Editing a minibinder against an invertase inhibitor

The target is an invertase inhibitor from Solanales: MRNLFPILMLITNLALNNDNNNNNNNYNLIHATCRETPYYSLCLTTLQSDPRSNEVEGDDAITTLGLIMVDAVKSKSIEIMEKIKELEKSNPEWRAPLSQCYVAYNAVLRADVTVAVEALKKGVPKFAEDGMDDVVVEAQTCEYSFNYYNKLDFPISNLSREIIELSKVAKSIIRMLL

The starting minibinder is: MVTAEEALEIIRSDPEFRELAEDFLESLRVIAEFPPSLRRELERMAAELYYRRYRRAREWARYLRQ

Backbone model:
């Protein structure tokens, strides 16, 4: 009578080890990717909060990580535009610089993020990189408009820093595809 | 580097990308309500943002036609 138990145990262990290797590969890929960005902790937090990071594999892995980060830039720009509208209601004396900030962040949504997503999906990461560079310029333009109006205070300085950092992380990941 | 007058000329001369001008034209309208001492620089900033979007859109469209 042959004992098949060791063979079944081996097959089960090989399947479990294969699943563990894939999970470790995703973990290692995300951490290695974020080590190449200027904001390691922000990169990790952002990628690990998105379920698509658990499904990255093969040649599309870095593209997916880039798309996650571009989506984070999109979400932050929406948050900033909502904050601008709140500030306009409570600070009518800031209408001019806030209107310029709204134009800048609407351009992030309409041009920079939209083109970056399309470019990544079409395998043309150069234009996605350029889009992330433009997000930084648009954020800096908003800040400059307040220097003309209020030299001491920039009311969204934390949000502006956050979207600039996200855009630079996205750019770093996108550059891995060039 | 791009003035509001130069941006308006681009909008007139290039109908293919005219829809990108919506935010710029709205910004000019809002800026006109502000003190004159602030208008010139705010208009220049709005024109520069428009020009960056316009140039990017032209480059992207040219790439897609290849």
């Amino acid at each position: 009578m042959r004992n098949l138990f060791p063979i079944l145990m081996l097959i089960t262990n090989l399947a479990l080890n294969n699943d563990n290797n894939n999970n470790n590969n995703n973990y290692n890929l995300i951490h290695a990717t974020c080590r190449e960005t200027p904001y390691y902790s922000l990169c990790l937090t952002t990628l690990q909060s998105d379920p698509r990071s658990n499904e990255v594999e093969g040649d599309d892995a870095i593209t997916t990580l880039g798309l996650i980060m571009v989506d984070a830039v999109k979400s932050k720009s929406i948050e900033i535009m909502e904050k601008i509208k709140e500030l306009e209601k409570s600070n009518p004396e800031w209408r001019a610089p806030l209107s310029q900030c709204y134009v800048a962040y609407n351009a992030v949504l309409r041009a920079d993020v939209t083109v970056a997503v399309e470019a990544l999906k079409k395998g043309v990461p150069k234009f996605a990189e350029d889009g992330m560079d433009d997000v930084v310029v648009e954020a800096q333009t908003c800040e400059y408009s307040f220097n003309y109006y209020n030299k001491l205070d920039f009311p969204i300085s934390n949000l502006s820093r956050e979207i600039i950092e996200l855009s630079k992380v996205a750019k770093s990941i996108i550059r891995m595809l060039l | 580097m791009v003035t509001a007058e130069e941006a308006l000329e681009i909008i007139r001369s290039d109908p293919e990308f005219r829809e990108l001008a919506e935010d710029f034209l709205e910004s000019l309208r809002v800026i006109a309500e502000f003190p004159p001492s602030l208008r010139r620089e705010l208009e220049r900033m709005a024109a520069e943002l428009y020009y960056r979007r316009y140039r990017r859109a032209r480059e992207w469209a040219r790439y897609l036609r290849q």

All structures and outcomes here are computed predictions, and none has been tested by experiment.

1. What happens when binder valine 30 changes to glutamate? Result: the mutant scores above the start and becomes the working design. This helix 2 position loses most of its packing against target Ser99, while binder Leu49 and Tyr50 gain contact with target Val103. The local contacts do not explain the improvement.

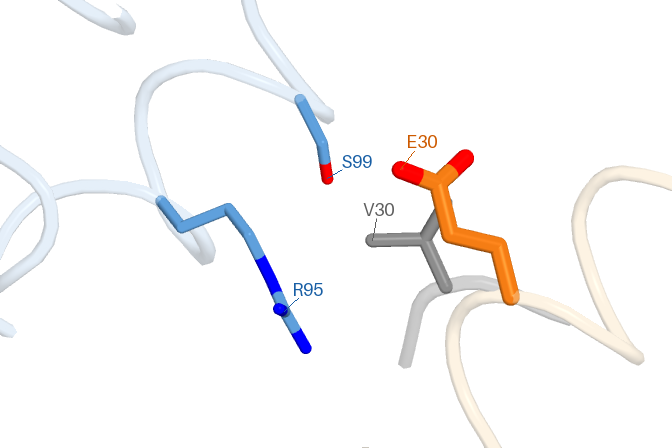
Valine 30 to glutamate, with the old side chain gray, the new one orange, and target Arg95 and Ser99 blue. Each close-up shows one of several predicted models, with close polar atoms joined by dashes; the text follows the consensus of the predictions, so the two can differ.

2. How does arginine 56 to lysine fare in helix 3? Result: it scores far below the working design. Arginine forms salt bridges with target Asp130 and Asp134, whereas lysine holds only Asp130. Arginine's broad, forked tip seems better suited to spanning neighboring acids.

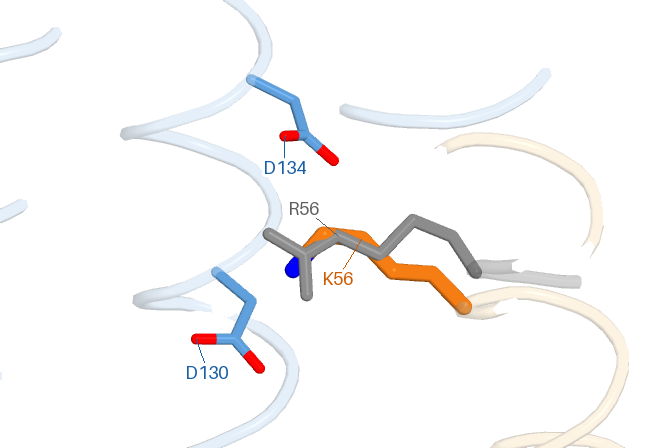
Arginine 56 to lysine, beside target Asp130 and Asp134.

3. What about reversing a helix 3 charge, glutamate 41 to arginine? Result: this mutant scores below the working design. Contact with target Tyr148 survives, but the hydrogen bond to target Tyr144 disappears, which may account for the drop.

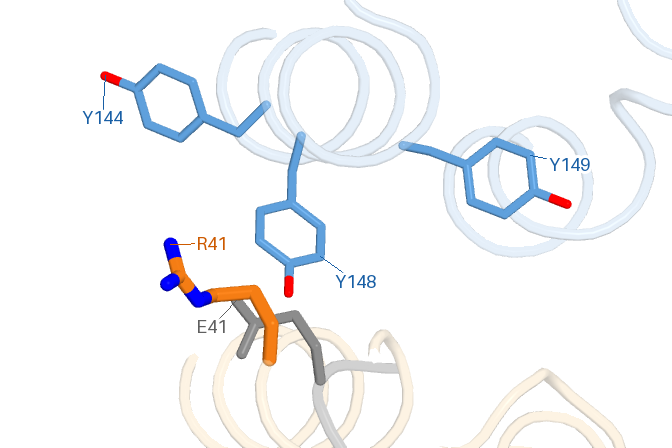
Glutamate 41 to arginine, near target Tyr144, Tyr148 and Tyr149.

4. What does serine 27 to arginine do in helix 2? Result: it scores above the working design and is carried forward. Serine only grazes target Val103. In a shifted pose, arginine lies against the target's Val103 and Ala104, hydrogen bonds to Gln100 and pairs with Glu138. Its length and charge probably both help.

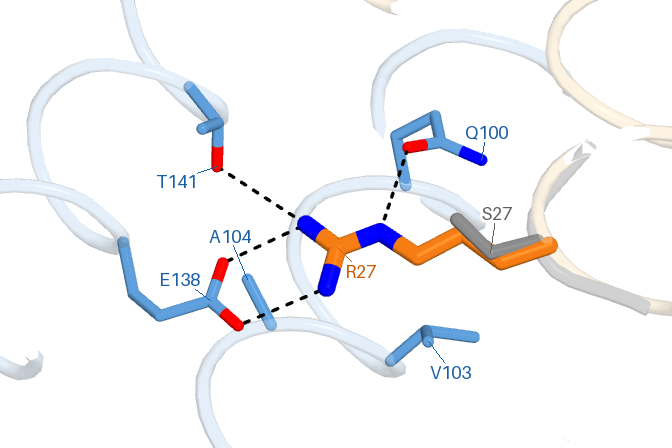
Serine 27 to arginine, with the old binder laid onto the new pose, near target Gln100, Val103, Ala104 and Glu138.

5. How does the binder's loop take phenylalanine 34 to arginine? Result: the mutant lands far below the working design. The ring rests against target Ala96, Pro97, Gln100 and Ser145, which arginine hardly engages. This uncharged patch appears to prefer a nonpolar partner.

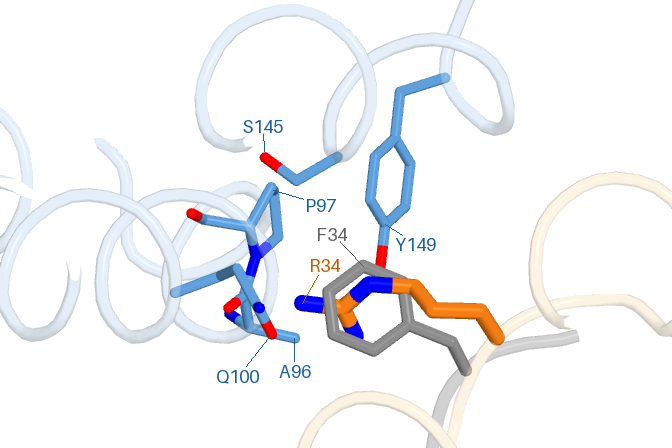
Phenylalanine 34 to arginine, beside target Ala96, Pro97, Gln100 and Ser145.

6. What follows from arginine 52 to valine in helix 3? Result: a score far below the working design. The salt bridge to target Asp134 vanishes, and the short, neutral valine finds no lasting contact. Binder Arg56 also trades its bridge with target Asp112 for one with target Asp130.

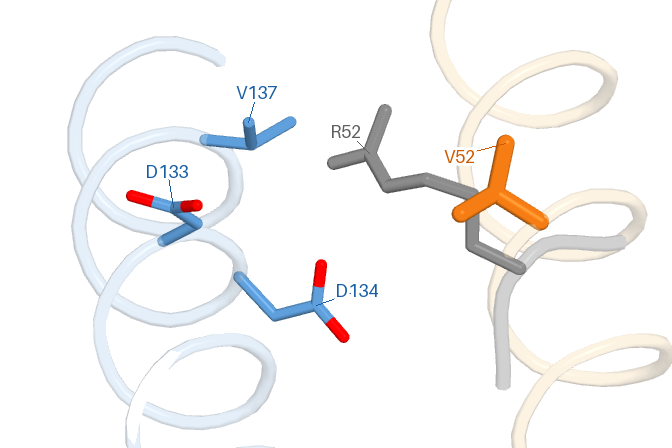
Arginine 52 to valine, near target Asp133, Asp134 and Val137.

7. And next door, arginine 53 to leucine? Result: this scores far below the working design. Arginine lies along target Ala107 and Ala111 and forms salt bridges with target Asp112 and Glu138. The mutant cannot be placed reliably on the target, so its contacts are unknown, though the lost charge is a plausible cause.

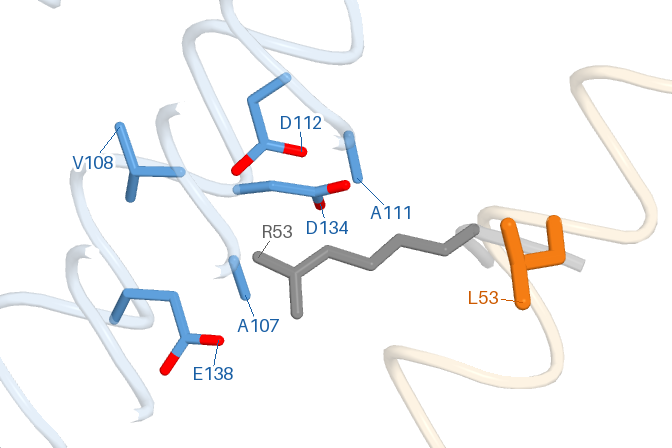
Arginine 53 to leucine, laid onto the earlier design's pose, near target Ala107, Ala111, Asp112 and Glu138.

8. Where does arginine 52 to lysine rank? Result: it scores below the working design. Lysine keeps the positive charge but has neither the bridge to target Asp134 nor any other stable target contact. The drop is smaller than with valine, suggesting that charge alone does part of the job.

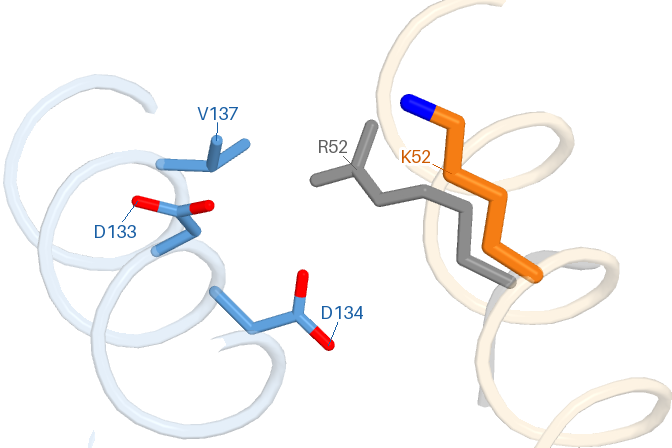
Arginine 52 to lysine, near target Asp133, Asp134 and Val137.

9. What comes of pairing phenylalanine 34 to leucine with leucine 38 to glutamine? Result: together they score far below the working design. Binder Leu34 keeps the target's Ala96 and Pro97 but loses its Gln100 and Ser145. In helix 3, binder Gln38 gives up target Tyr148 and hydrogen bonds to the backbone of target Tyr144 and Ser145. Binder Arg27 also changes partners. Neither edit can be blamed alone.

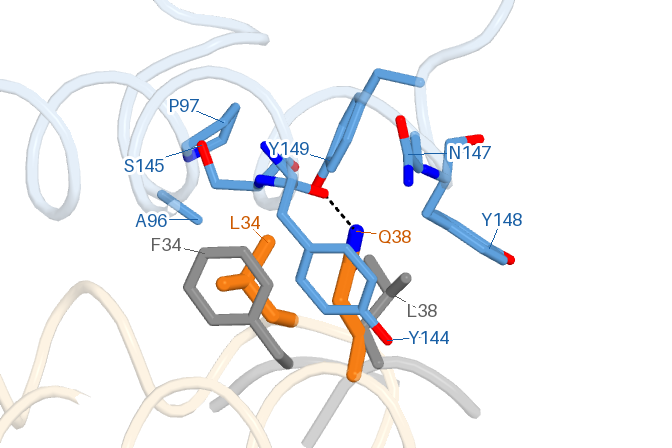
Phenylalanine 34 to leucine and leucine 38 to glutamine, near target Ala96, Pro97, Tyr144 and Ser145.

10. What is the effect of tyrosine 50 to arginine in helix 3? Result: the score falls far below the working design. Tyrosine has no consistent target contact, and arginine merely brushes target Val103. The cost may be indirect, since salt bridges from binder Asp23 to target Arg110 and from binder Arg27 to target Glu138 are lost.

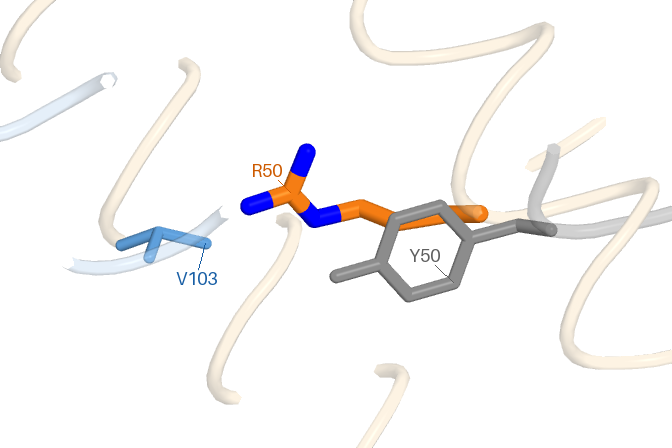
Tyrosine 50 to arginine, near target Val103.

11. How do glutamate 30 to valine and serine 37 to glutamate fare together? Result: the mutant scores far above the working design, and both edits are kept. The restored valine replaces hydrogen bonds to target Ser99 and Gln100 with packing. In helix 3, serine only skims target Tyr144, whereas the longer glutamate leans on target Tyr148 and hydrogen bonds to it. Neither edit is isolated here, and glutamate's earlier advantage at position 30 suggests that the preference there may depend on context.

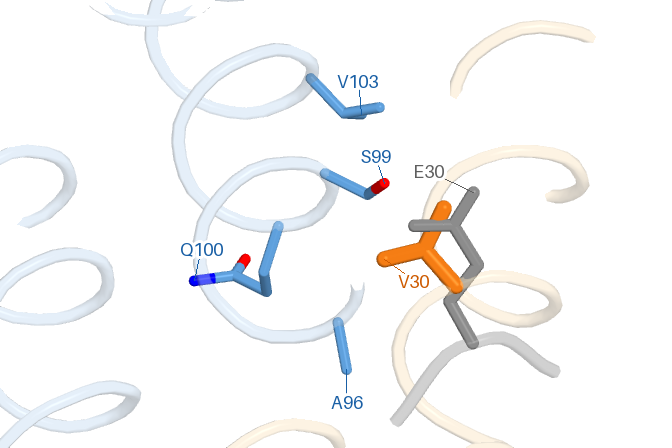
Glutamate 30 to valine, beside target Ser99 and Gln100.

12. What does leucine 49 to phenylalanine bring to helix 3? Result: it scores far below the working design. Both side chains touch target Asp134, Val137 and Glu138, so the local contacts offer no explanation. The larger ring may disturb its neighbors, as binder Arg53 loses target Ala107 and binder Leu42 loses target Thr141.

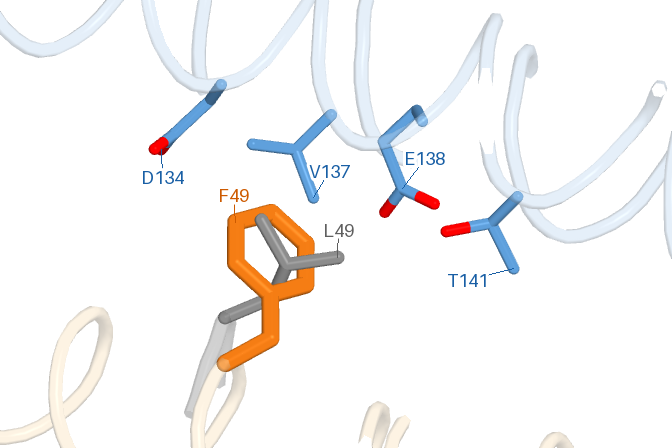
Leucine 49 to phenylalanine, beside target Asp134, Val137 and Glu138.

13. What about leucine 38 to aspartate? Result: it scores about level with the working design, which keeps leucine. Aspartate loses contact with target Tyr144 but stays against target Tyr148, so a hydrophobic side chain seems optional here.

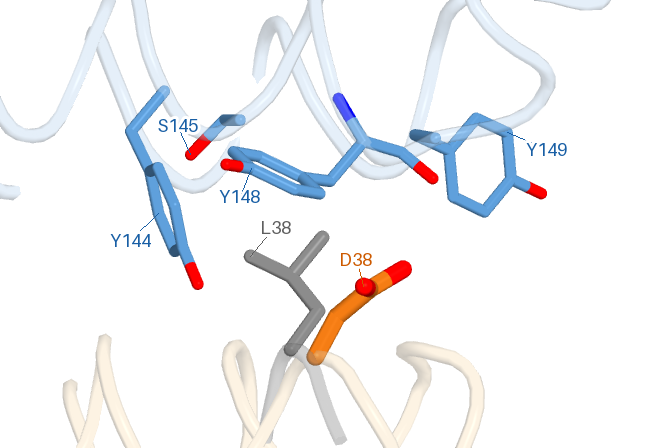
Leucine 38 to aspartate, near target Tyr144 and Tyr148.

14. How does arginine 56 to tyrosine compare? Result: the mutant comes in below the working design. Tyrosine settles against target Phe127 and Asp130 but cannot form arginine's salt bridges to target Asp112 and Asp134. The aromatic contact apparently does not repay that loss.

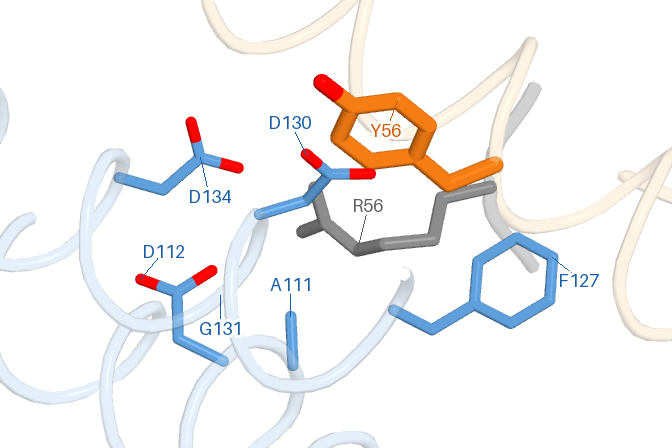
Arginine 56 to tyrosine, near target Asp112, Phe127, Asp130 and Asp134.

15. What happens with glutamate 19 to aspartate plus arginine 53 to asparagine? Result: the pair scores far below the working design. In helix 2, the shorter binder Asp19 loses the salt bridge to target Arg110. Binder Asn53 scarcely reaches the target, forfeiting bridges to its Asp112, Asp134 and Glu138. This fits the earlier drop at position 53, although either edit could contribute.

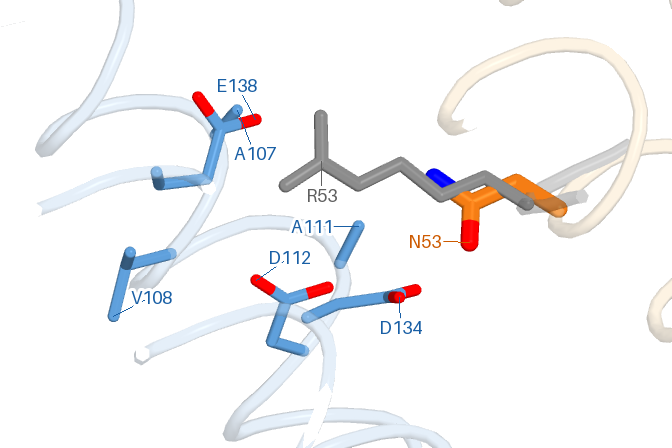
Arginine 53 to asparagine, near target Asp112, Asp134 and Glu138.

16. Where does phenylalanine 34 to methionine land? Result: it scores about the same as the working design, and phenylalanine stays. Methionine retains the target's Ala96 and Gln100 while letting go of its Pro97, Ser145 and Tyr149. A long nonpolar side chain seems sufficient, even without a ring.

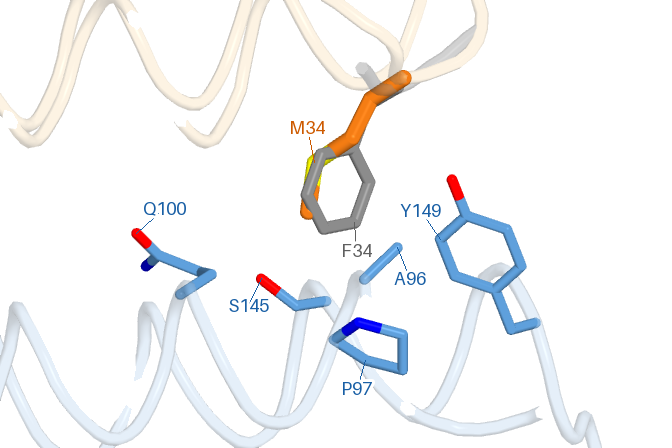
Phenylalanine 34 to methionine, beside target Ala96, Pro97 and Gln100.

The best design overall scores far above the start and has a confidently predicted interface. With valine back at position 30, its net edits are serine 27 to arginine and serine 37 to glutamate.

Its sequence is: MVTAEEALEIIRSDPEFRELAEDFLERLRVIAEFPPELRRELERMAAELYYRRYRRAREWARYLRQ

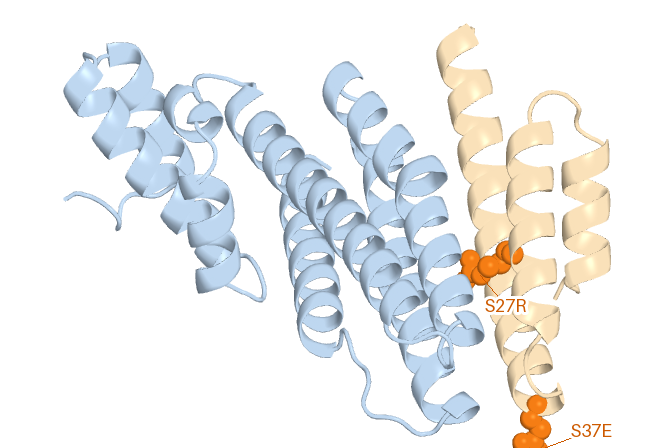
The final complex, with the target pale blue, the binder pale orange, and side chains that differ from the start as orange spheres.

What does this target want from a binder? The predictions favor arginines at binder positions 52, 53 and 56, facing the target's acidic Asp112, Asp134 and Glu138, and another at 27 reaching target Gln100 and Glu138. They also favor phenylalanine or methionine at 34, and leucine over phenylalanine at 49. Binder Val30 and Glu37 are favored as a pair, while position 38 accepts leucine or aspartate. Binder Trp60 covers a patch around target Val115 and Phe127, and binder Glu19 and Asp23 pair with target Arg110, though no mutant isolates their contributions.

The predictions argue against replacing the helix 3 arginines that face the acids, even with lysine at 52 or 56, and against adding arginine at 34, 41 or 50. Positive charge appears to help where it can reach an acidic partner.